# Mutating an antibody Fv against a Nocardia DUF397 protein

This site on a DUF397 domain-containing protein from Nocardia poses a mixed chemical problem. A loop rich in serine and glycine offers hydrogen-bonding groups around a tyrosine, while the helices and other loops present hydrophobic side chains alongside charged ones. A binder has to cover the nonpolar surfaces without burying polar groups that have no partner.

Target sequence: MIAPPLVWRTSSYSGNTGGNCVEVASDGAHVFIRDSKYRREPSNDPSAEPVITLTPDQWDNFVKVALNRSKGPTEPAIEIDPAAHVELRAAGGPTLRFTPQEWEAFTAGATGGEFDSEILAA

Starting Fv: VH: DVKLVESGGGLVKLGGSLKLSCAASGFDFSESVLSWVRQTPEKRLELVATIYSDASNTYHPDTMKGRFTISRDNAKNTLYLQMSSLKSEDTALYYCARTDIKEGLALAYWGQGTTLTVSS VL: DVVMTQTPLSLPVSLGDPASISCRSSQSVLNIYGVKLLHWYLQKPGQSPKLLIYKDSERASGVPDKFSGSGSGTDFTLKISRVEAEDQGVYFCSQNFRRQFTFGGGTKLEIK

A model of the two together, with the target as the first chain:
Amino acid sequence: MIAPPLVWRTSSYSGNTGGNCVEVASDGAHVFIRDSKYRREPSNDPSAEPVITLTPDQWDNFVKVALNRSKGPTEPAIEIDPAAHVELRAAGGPTLRFTPQEWEAFTAGATGGEFDSEILAA
Amino acid sequence: DVKLVESGGGLVKLGGSLKLSCAASGFDFSESVLSWVRQTPEKRLELVATIYSDASNTYHPDTMKGRFTISRDNAKNTLYLQMSSLKSEDTALYYCARTDIKEGLALAYWGQGTTLTVSS
Amino acid sequence: DVVMTQTPLSLPVSLGDPASISCRSSQSVLNIYGVKLLHWYLQKPGQSPKLLIYKDSERASGVPDKFSGSGSGTDFTLKISRVEAEDQGVYFCSQNFRRQFTFGGGTKLEIK
């Protein structure tokens, strides 16, 4: 193994299942986002798991907008559908869909510093 | 209405043990993030421990590790603090508090507290 | 641990006058996205603490607009535009960066 495996992190504020959440990892060059629900469906192909890949600058802007610290377009795009689910739409890539509760847990973790670059790189 | 009621405080000798309880109502307890915070006789506030909705996820400040254990029973809507090897400096009013995710992760709801006195 | 230092420790104020309480942290309480994890509580005589201000400047639910918070870096201030008898008590600043709650030593506000 030339590089260490990614360490996927979840918010401490995820619900009592702990399994239905936004997952975030970094290799230092990129930040990765995935949905834990993909792997809970046994018929899903593990090699086809959707992963959003961001540069550090894209990640910073995305989180700032998610925390209402900035406005404007993001990568991935953040869209709220009529059922109040949050969709993260990567340009030319996958779309991830989260419940309002899963999204709130993510933004709470981010607010508390749990997804700061120092934490993700460790 | 959010309600937090602490109990189980009292007088305990040095080196003793005591378990505090916090009965909760008016919110979804199983999804909540809860803390024990103590107020010393000098009126200083100190975090004792926090427990998350995933009950295996806990936080204790270094000064509290090893002697205090936070736990929860979601079926009883009750938060616990097991204290052991008690010292005179543990004399305090112990509060149960709930984090408000929408208010900066701050402790937005507090009980009335239960008093622990450690005597020599 | 992040040490929170409050000044003054005691603040006698004439009825109707403004009041200002300072809080300094030993290190930054901002996350990398600029959220200020600095909060203010009021403990009135005989009561438990009550959240007044969160994230430096946001008033908690039901808190009147005479309370305002501001600050930058490590230096933060709570202002009360006009002190009334019901504002008496001990004011605490607090930070909770990365789950580590620490509190200032408190400022006792009294009508003189």

Every structure and every effect on binding here comes from a computational prediction, and none is measured. Numbering runs sequentially along each chain and follows no antibody scheme. Each variant is made from the running best, which at first is the starting Fv.

## Variant 1: heavy-chain Leu105Lys

Heavy-chain Leu105, in CDR-H3, rests against target Tyr13 and Ala108. The Fv carrying Leu105Lys is predicted to underperform the running best by a wide margin.

The lysine finds no lasting partner, and heavy-chain Ile101 loses its contact with target Glu104. An aromatic ring and a methyl group probably offer a charged amine little in return for shedding its water. Leucine stays.

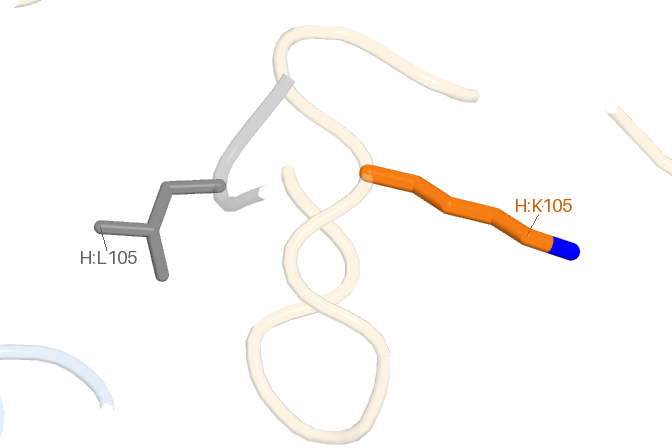
Heavy-chain Leu105Lys, with the old binder laid onto the new pose, shows the old side chain in gray and the new in orange, while target residues, blue in the close-ups, are too distant to be drawn. Here and below, any dashes link polar atoms that lie close in one sampled model; the text counts only contacts that most of the models share.

## Variant 2: heavy-chain Val33Leu and Ile101Asn

Heavy-chain Val33 (CDR-H1) and Ile101 (CDR-H3) both contact target Tyr13, and the isoleucine also meets target Glu104. With Val33Leu and Ile101Asn in place, predicted binding falls sharply.

The complex cannot be modelled reliably, so there are no new contacts to interpret. Extra bulk at one position or extra polarity at the other could spoil the fit around the tyrosine, but the effects cannot be separated. Both mutations are dropped.

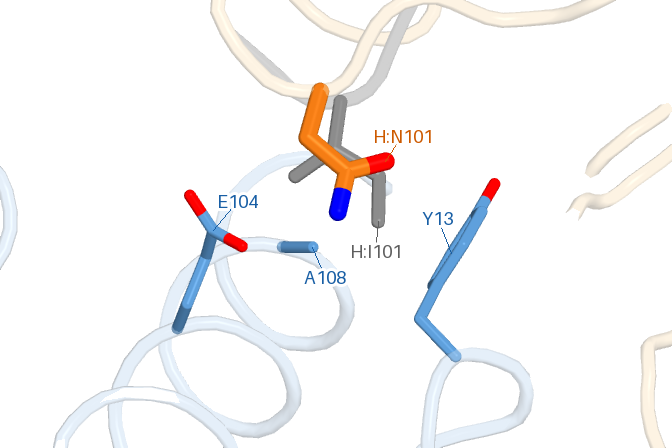
Heavy-chain Ile101Asn is laid onto the earlier design's pose, beside target Tyr13, Glu104 and Ala108.

## Variant 3: heavy-chain Tyr52Phe and light-chain Phe97His

Heavy-chain Tyr52 (CDR-H2) lies against target Ser12 and Tyr13, while light-chain Phe97 (CDR-L3) only grazes target Gly112, Gly113 and Asp116. Together, Tyr52Phe and Phe97His appear to have little effect on predicted binding.

Both new rings keep the old contacts, although some CDR-L1 packing is lost. This suggests that the tyrosine hydroxyl contributes little here. The starting Fv remains the running best.

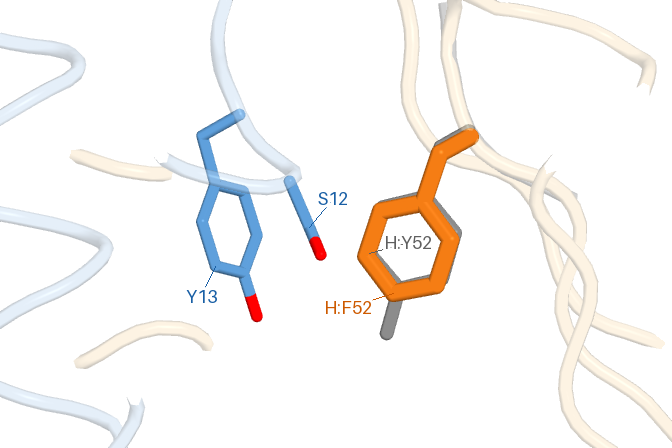
Heavy-chain Tyr52Phe is shown with target Ser12 and Tyr13.

## Variant 4: heavy-chain Ser30Glu

Heavy-chain Ser30, in CDR-H1, has no consistent contact with the target. The Ser30Glu variant roughly matches the running best in modelled binding.

The glutamate hydrogen-bonds to target Asn16 through its backbone, so the added carboxylate probably has little to do. It is not kept.

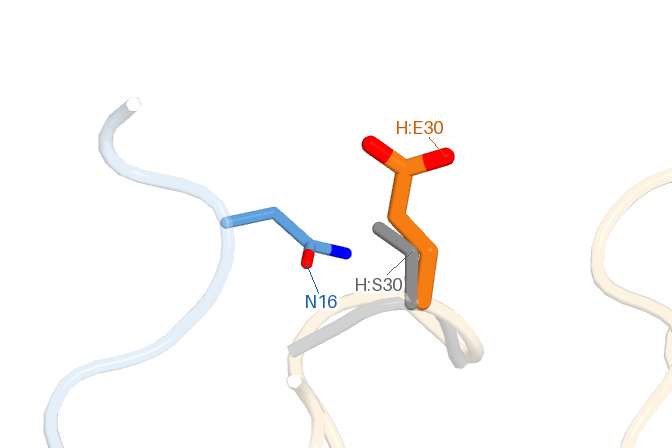
Heavy-chain Ser30Glu is shown with target Asn16.

## Variant 5: light-chain Val35Glu

Light-chain Val35, in CDR-L1, leans on target Arg69. With Val35Glu in place, computed binding stays about level.

Glutamate keeps that contact, without forming a salt bridge, and hydrogen-bonds to target Thr111. Meanwhile, light-chain Asn31 loses its bond to the backbone of target Ala110. Gains and losses may cancel, and the mutation is set aside.

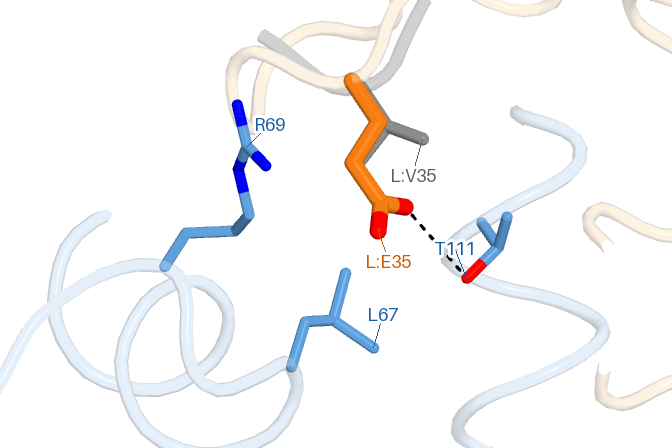
Light-chain Val35Glu is shown with target Leu67, Arg69 and Thr111.

## Variant 6: heavy-chain Tyr52Arg and light-chain Val35Ile

Heavy-chain Tyr52 contacts target Ser12 and Tyr13, and light-chain Val35 contacts target Arg69. Tyr52Arg and Val35Ile together appear to improve predicted binding.

The arginine stays against target Ser12 and hydrogen-bonds to the Thr10 side chain and the backbone of Thr10 and Ser11. The isoleucine spans target Leu67, Arg69 and Thr111. A long hydrogen-bond donor plausibly suits the loop's exposed oxygens, and a larger aliphatic group may fill its space better, but neither can take the credit alone. Although light-chain Tyr33 loses its bond to target Trp59, this variant becomes the running best.

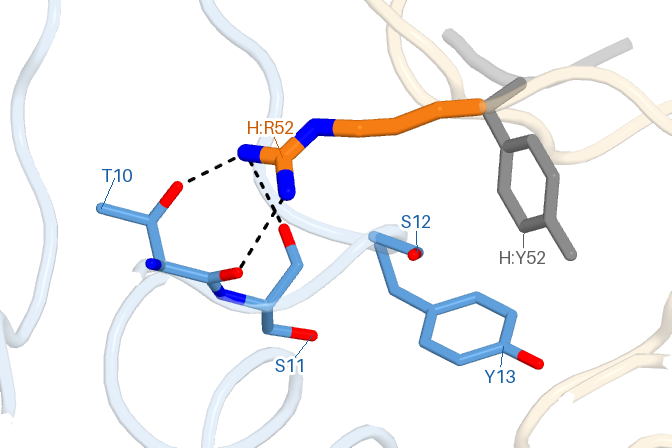
Heavy-chain Tyr52Arg is shown with target Thr10, Ser11, Ser12 and Tyr13.

## Variant 7: light-chain Leu37Phe

Light-chain Leu37, in CDR-L1, now just brushes target Thr111. The Fv carrying Leu37Phe is expected to bind less well than the running best.

The ring settles against the threonine, but light-chain Ile35 loses contact with target Leu67 and Thr111, as does light-chain Phe97 with target Gly112. The larger side chain may crowd its neighbours, and leucine is retained.

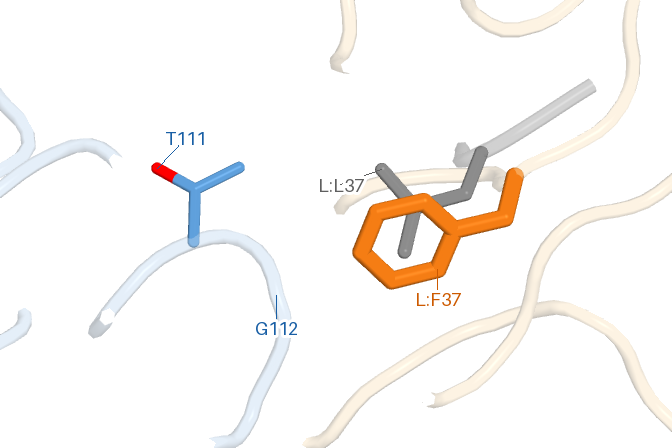
Light-chain Leu37Phe is shown with target Thr111 and Gly112.

## Variant 8: heavy-chain Glu31Gln

Heavy-chain Glu31, in CDR-H1, hydrogen-bonds to the backbone of target Gly15. With Glu31Gln in place, predicted binding holds roughly steady.

Glutamine touches the same glycine without the bond, which suggests that neither the bond nor the charge matters much here. The running best is unchanged.

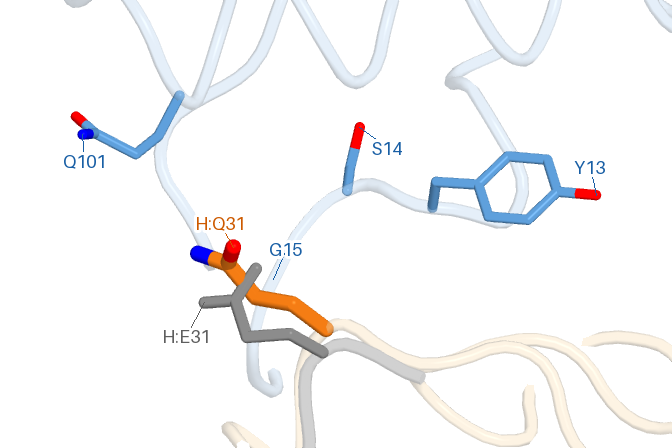
Heavy-chain Glu31Gln is shown with target Tyr13, Ser14, Gly15 and Gln101.

## Variant 9: light-chain Tyr33Asn

Light-chain Tyr33, in CDR-L1, lies across target Val63, Lys64 and Leu67, and its backbone hydrogen-bonds to target Arg69. Tyr33Asn appears to impair modelled binding severely.

Asparagine keeps these partners and even bonds to the backbone of target Lys64, but a small amide probably covers this nonpolar patch poorly. The salt bridge between heavy-chain Lys102 and target Glu104 also disappears. The mutation is dropped.

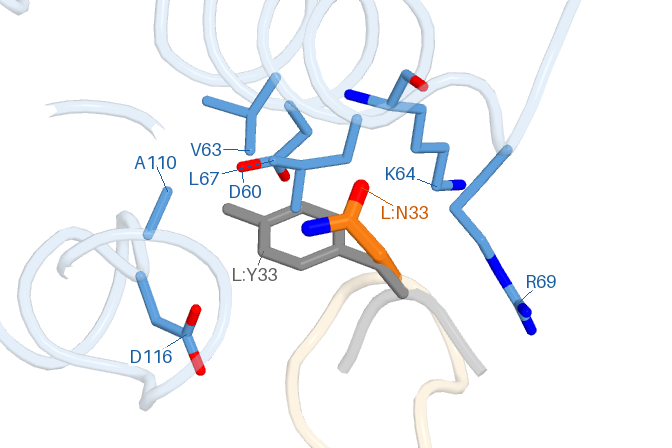
Light-chain Tyr33Asn is shown with target residues including Val63, Lys64, Leu67 and Arg69.

## Variant 10: light-chain Arg99His

Light-chain Arg99, in CDR-L3, touches and hydrogen-bonds to target Ser12. The Arg99His variant is predicted to bind about as well as the running best.

Histidine preserves the bond, adds one to target Glu114 and meets target Tyr13, while light-chain Ile35 and Arg98 each lose some packing. The trade seems even, and arginine stays.

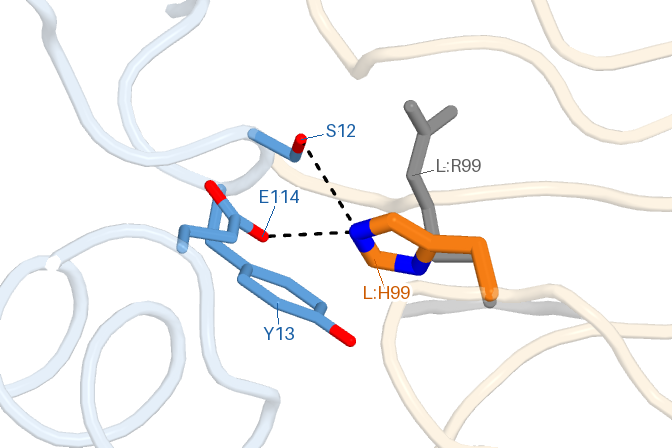
Light-chain Arg99His is shown with target Ser12, Tyr13 and Glu114.

## Variant 11: light-chain Tyr33Phe

This mutation removes only the hydroxyl from light-chain Tyr33, which sits against target Val63, Lys64 and Leu67. With Tyr33Phe in place, computed binding falls steeply.

Phenylalanine retains that packing and the backbone bond to target Arg69, so the contacts do not explain the loss. The running best keeps its tyrosine.

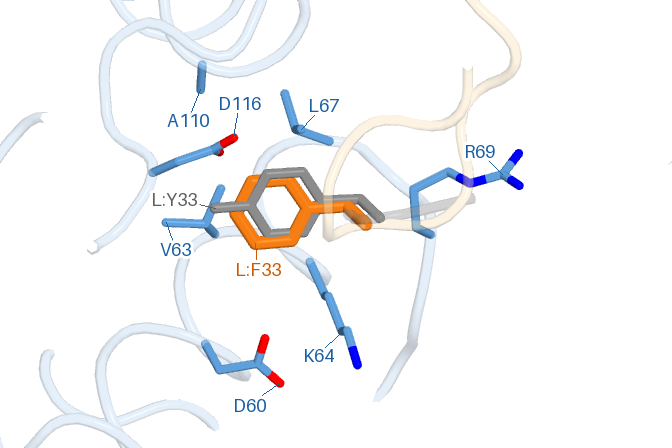
Light-chain Tyr33Phe is shown with target residues including Val63, Lys64, Leu67 and Arg69.

## Variant 12: light-chain Ile32Asp

Light-chain Ile32, in CDR-L1, rests against target Asp116. Ile32Asp appears to strengthen predicted binding.

The new aspartate hydrogen-bonds to the side chain and backbone of target Ser117, and its own backbone bonds to target Asp116. Light-chain Asn31 and Tyr33 also regain their bonds to target Ala110 and Trp59, respectively. This network seems to outweigh the repulsion from the nearby target Asp116 carboxylate. The variant becomes the running best.

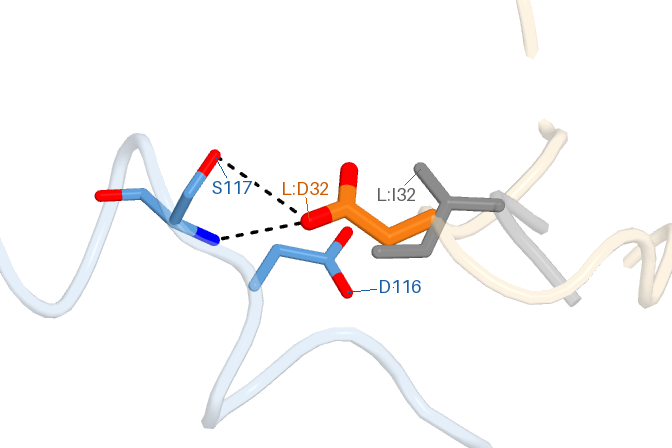
Light-chain Ile32Asp is shown with target Asp116 and Ser117.

## Variant 13: light-chain Asp32Leu and Arg99Lys

Light-chain Asp32 bonds to target Asp116 and Ser117, and light-chain Arg99 to target Ser12. The Fv carrying Asp32Leu and Arg99Lys underperforms the running best in modelled binding.

Leucine keeps only a packing contact with target Asp116, and the regained CDR-L1 bonds vanish. Lysine holds on to target Ser12 and adds a salt bridge to Glu114. Given variant 12, losing the aspartate is the likelier cause, although this pair does not isolate it. Neither mutation is kept.

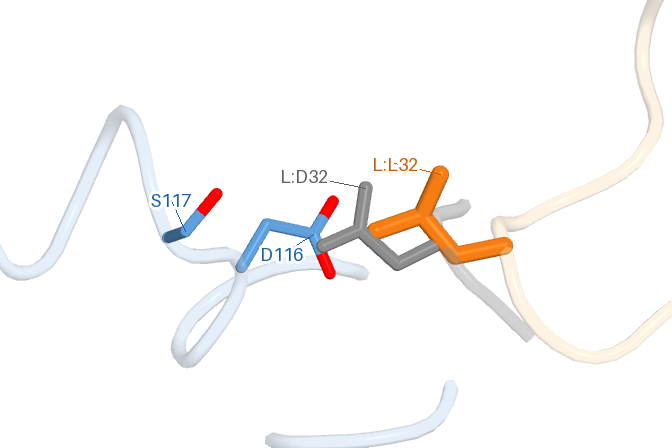
Light-chain Asp32Leu is shown with target Asp116 and Ser117.

## Variant 14: light-chain Tyr33Asn beside Asp32

Light-chain Tyr33 now bonds to target Trp59 in addition to its contacts with Val63, Lys64, Leu67 and Arg69. With Tyr33Asn in place, predicted binding drops far below that of the running best.

No dependable binding geometry emerges. As in variant 9, the loss of the ring's broad surface is a plausible cause, and the mutation is discarded.

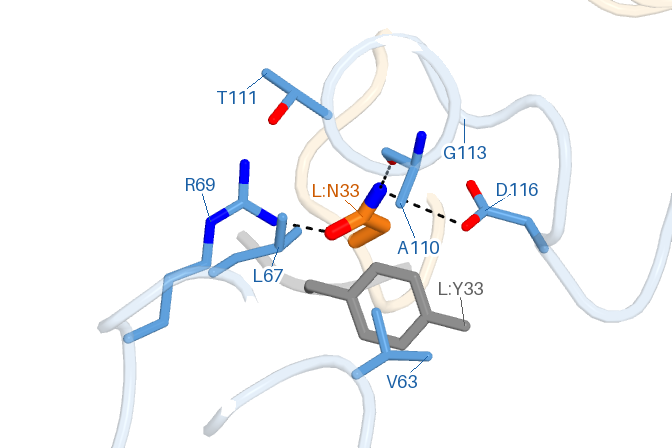
Light-chain Tyr33Asn is shown with target residues including Val63, Leu67, Arg69 and Asp116.

## Variant 15: heavy-chain Ser53Gln

Heavy-chain Ser53, in CDR-H2, hydrogen-bonds to the backbone of target Ser14. Ser53Gln appears to leave computed binding much as it is.

Glutamine bonds to the backbone of target Tyr13, while heavy-chain Arg52 trades the target Thr10 side chain for the Ser14 backbone. This loop seems to offer interchangeable partners. Serine stays.

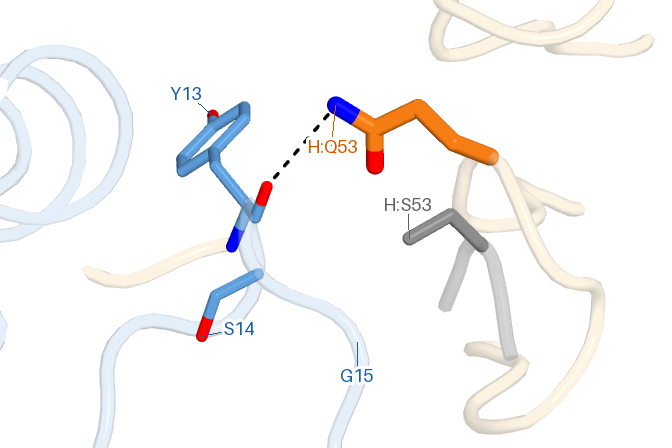
Heavy-chain Ser53Gln is shown with target Tyr13, Ser14 and Gly15.

## Variant 16: light-chain Tyr33Phe beside Asp32

Light-chain Tyr33 bonds to target Trp59 and Arg69 and covers Val63, Lys64 and Leu67. The Fv carrying Tyr33Phe is predicted to outperform the running best, and replaces it.

Phenylalanine keeps the packing without those bonds, and heavy-chain Thr99 comes into contact with target Tyr13. The same mutation does far worse in variant 11, where the only sequence difference is isoleucine at light-chain position 32. Perhaps aspartate anchors CDR-L1 in a way that suits a fully nonpolar ring, but the contacts do not establish why the effect reverses.

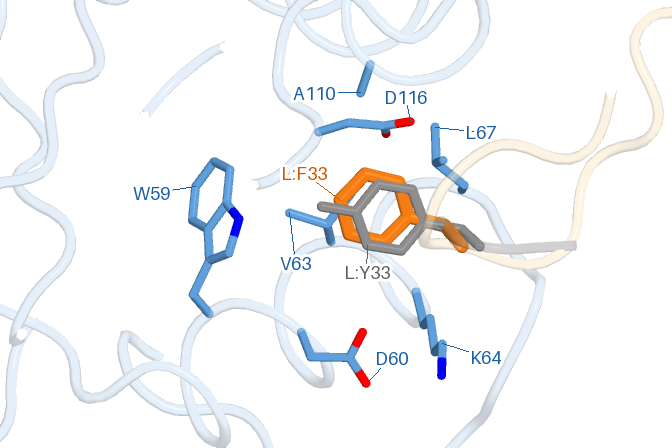
Light-chain Tyr33Phe is shown with target residues including Trp59, Val63, Lys64 and Leu67.

## Variant 17: light-chain Phe33Arg

Light-chain Phe33 lies against target Val63, Lys64 and Leu67. Phe33Arg appears to weaken predicted binding greatly.

The Fv cannot be placed on the target with any certainty. A flexible cation is probably a poor match for a hydrophobic patch bordered by target Lys64 and Arg69. Phenylalanine stays.

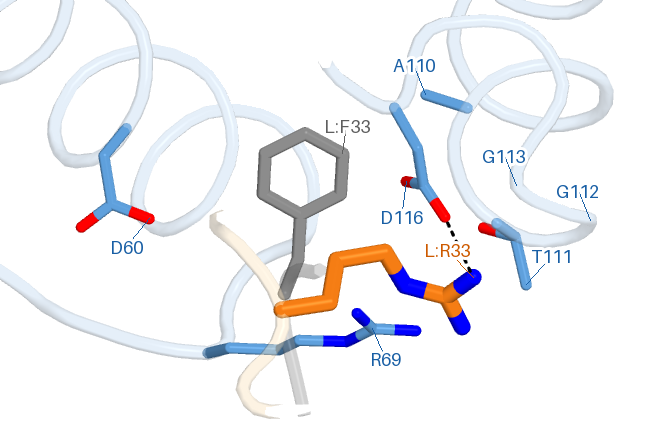
Light-chain Phe33Arg is shown with target residues including Asp60, Arg69, Thr111 and Asp116.

## The resulting Fv

The overall best is variant 16, which carries heavy-chain Tyr52Arg and light-chain Ile32Asp, Tyr33Phe and Val35Ile. It is predicted to bind far better than the starting Fv, and its interface is modelled with confidence.

Final Fv: VH: DVKLVESGGGLVKLGGSLKLSCAASGFDFSESVLSWVRQTPEKRLELVATIRSDASNTYHPDTMKGRFTISRDNAKNTLYLQMSSLKSEDTALYYCARTDIKEGLALAYWGQGTTLTVSS VL: DVVMTQTPLSLPVSLGDPASISCRSSQSVLNDFGIKLLHWYLQKPGQSPKLLIYKDSERASGVPDKFSGSGSGTDFTLKISRVEAEDQGVYFCSQNFRRQFTFGGGTKLEIK

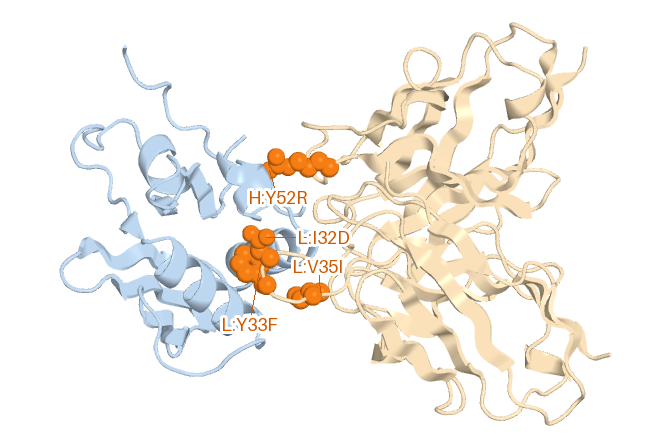
The whole final complex shows the target in pale blue and the binder in pale orange, with side chains that differ from the start as orange spheres.

## What this target wants from a binder

Around target Tyr13, the predictions favor keeping the aliphatic side chains of heavy-chain Val33, Ile101 and Leu105. They also favor heavy-chain Arg52, which donates hydrogen bonds to target Thr10 and Ser11, in combination with light-chain Ile35 against target Leu67, Arg69 and Thr111.

In CDR-L1, they favor a small hydrogen-bond acceptor, Asp32, facing target Ser117, and an aromatic ring at position 33 over target Val63, Lys64 and Leu67. The preferred ring depends on its light-chain neighbour: tyrosine beside Ile32, phenylalanine beside Asp32. Light-chain Asn31 and Arg98 bond to the target backbone, and the arginine forms a salt bridge with target Glu118, though no variant tests either position.

The predictions argue against lysine at heavy-chain 105, the heavy-chain Val33Leu and Ile101Asn pair, a bulky ring at light-chain 37, and asparagine or arginine at light-chain 33. The polar swaps at heavy-chain 30, 31 and 53, and histidine at light-chain 99, change little, so a new hydrogen bond alone is weak grounds for expecting tighter binding.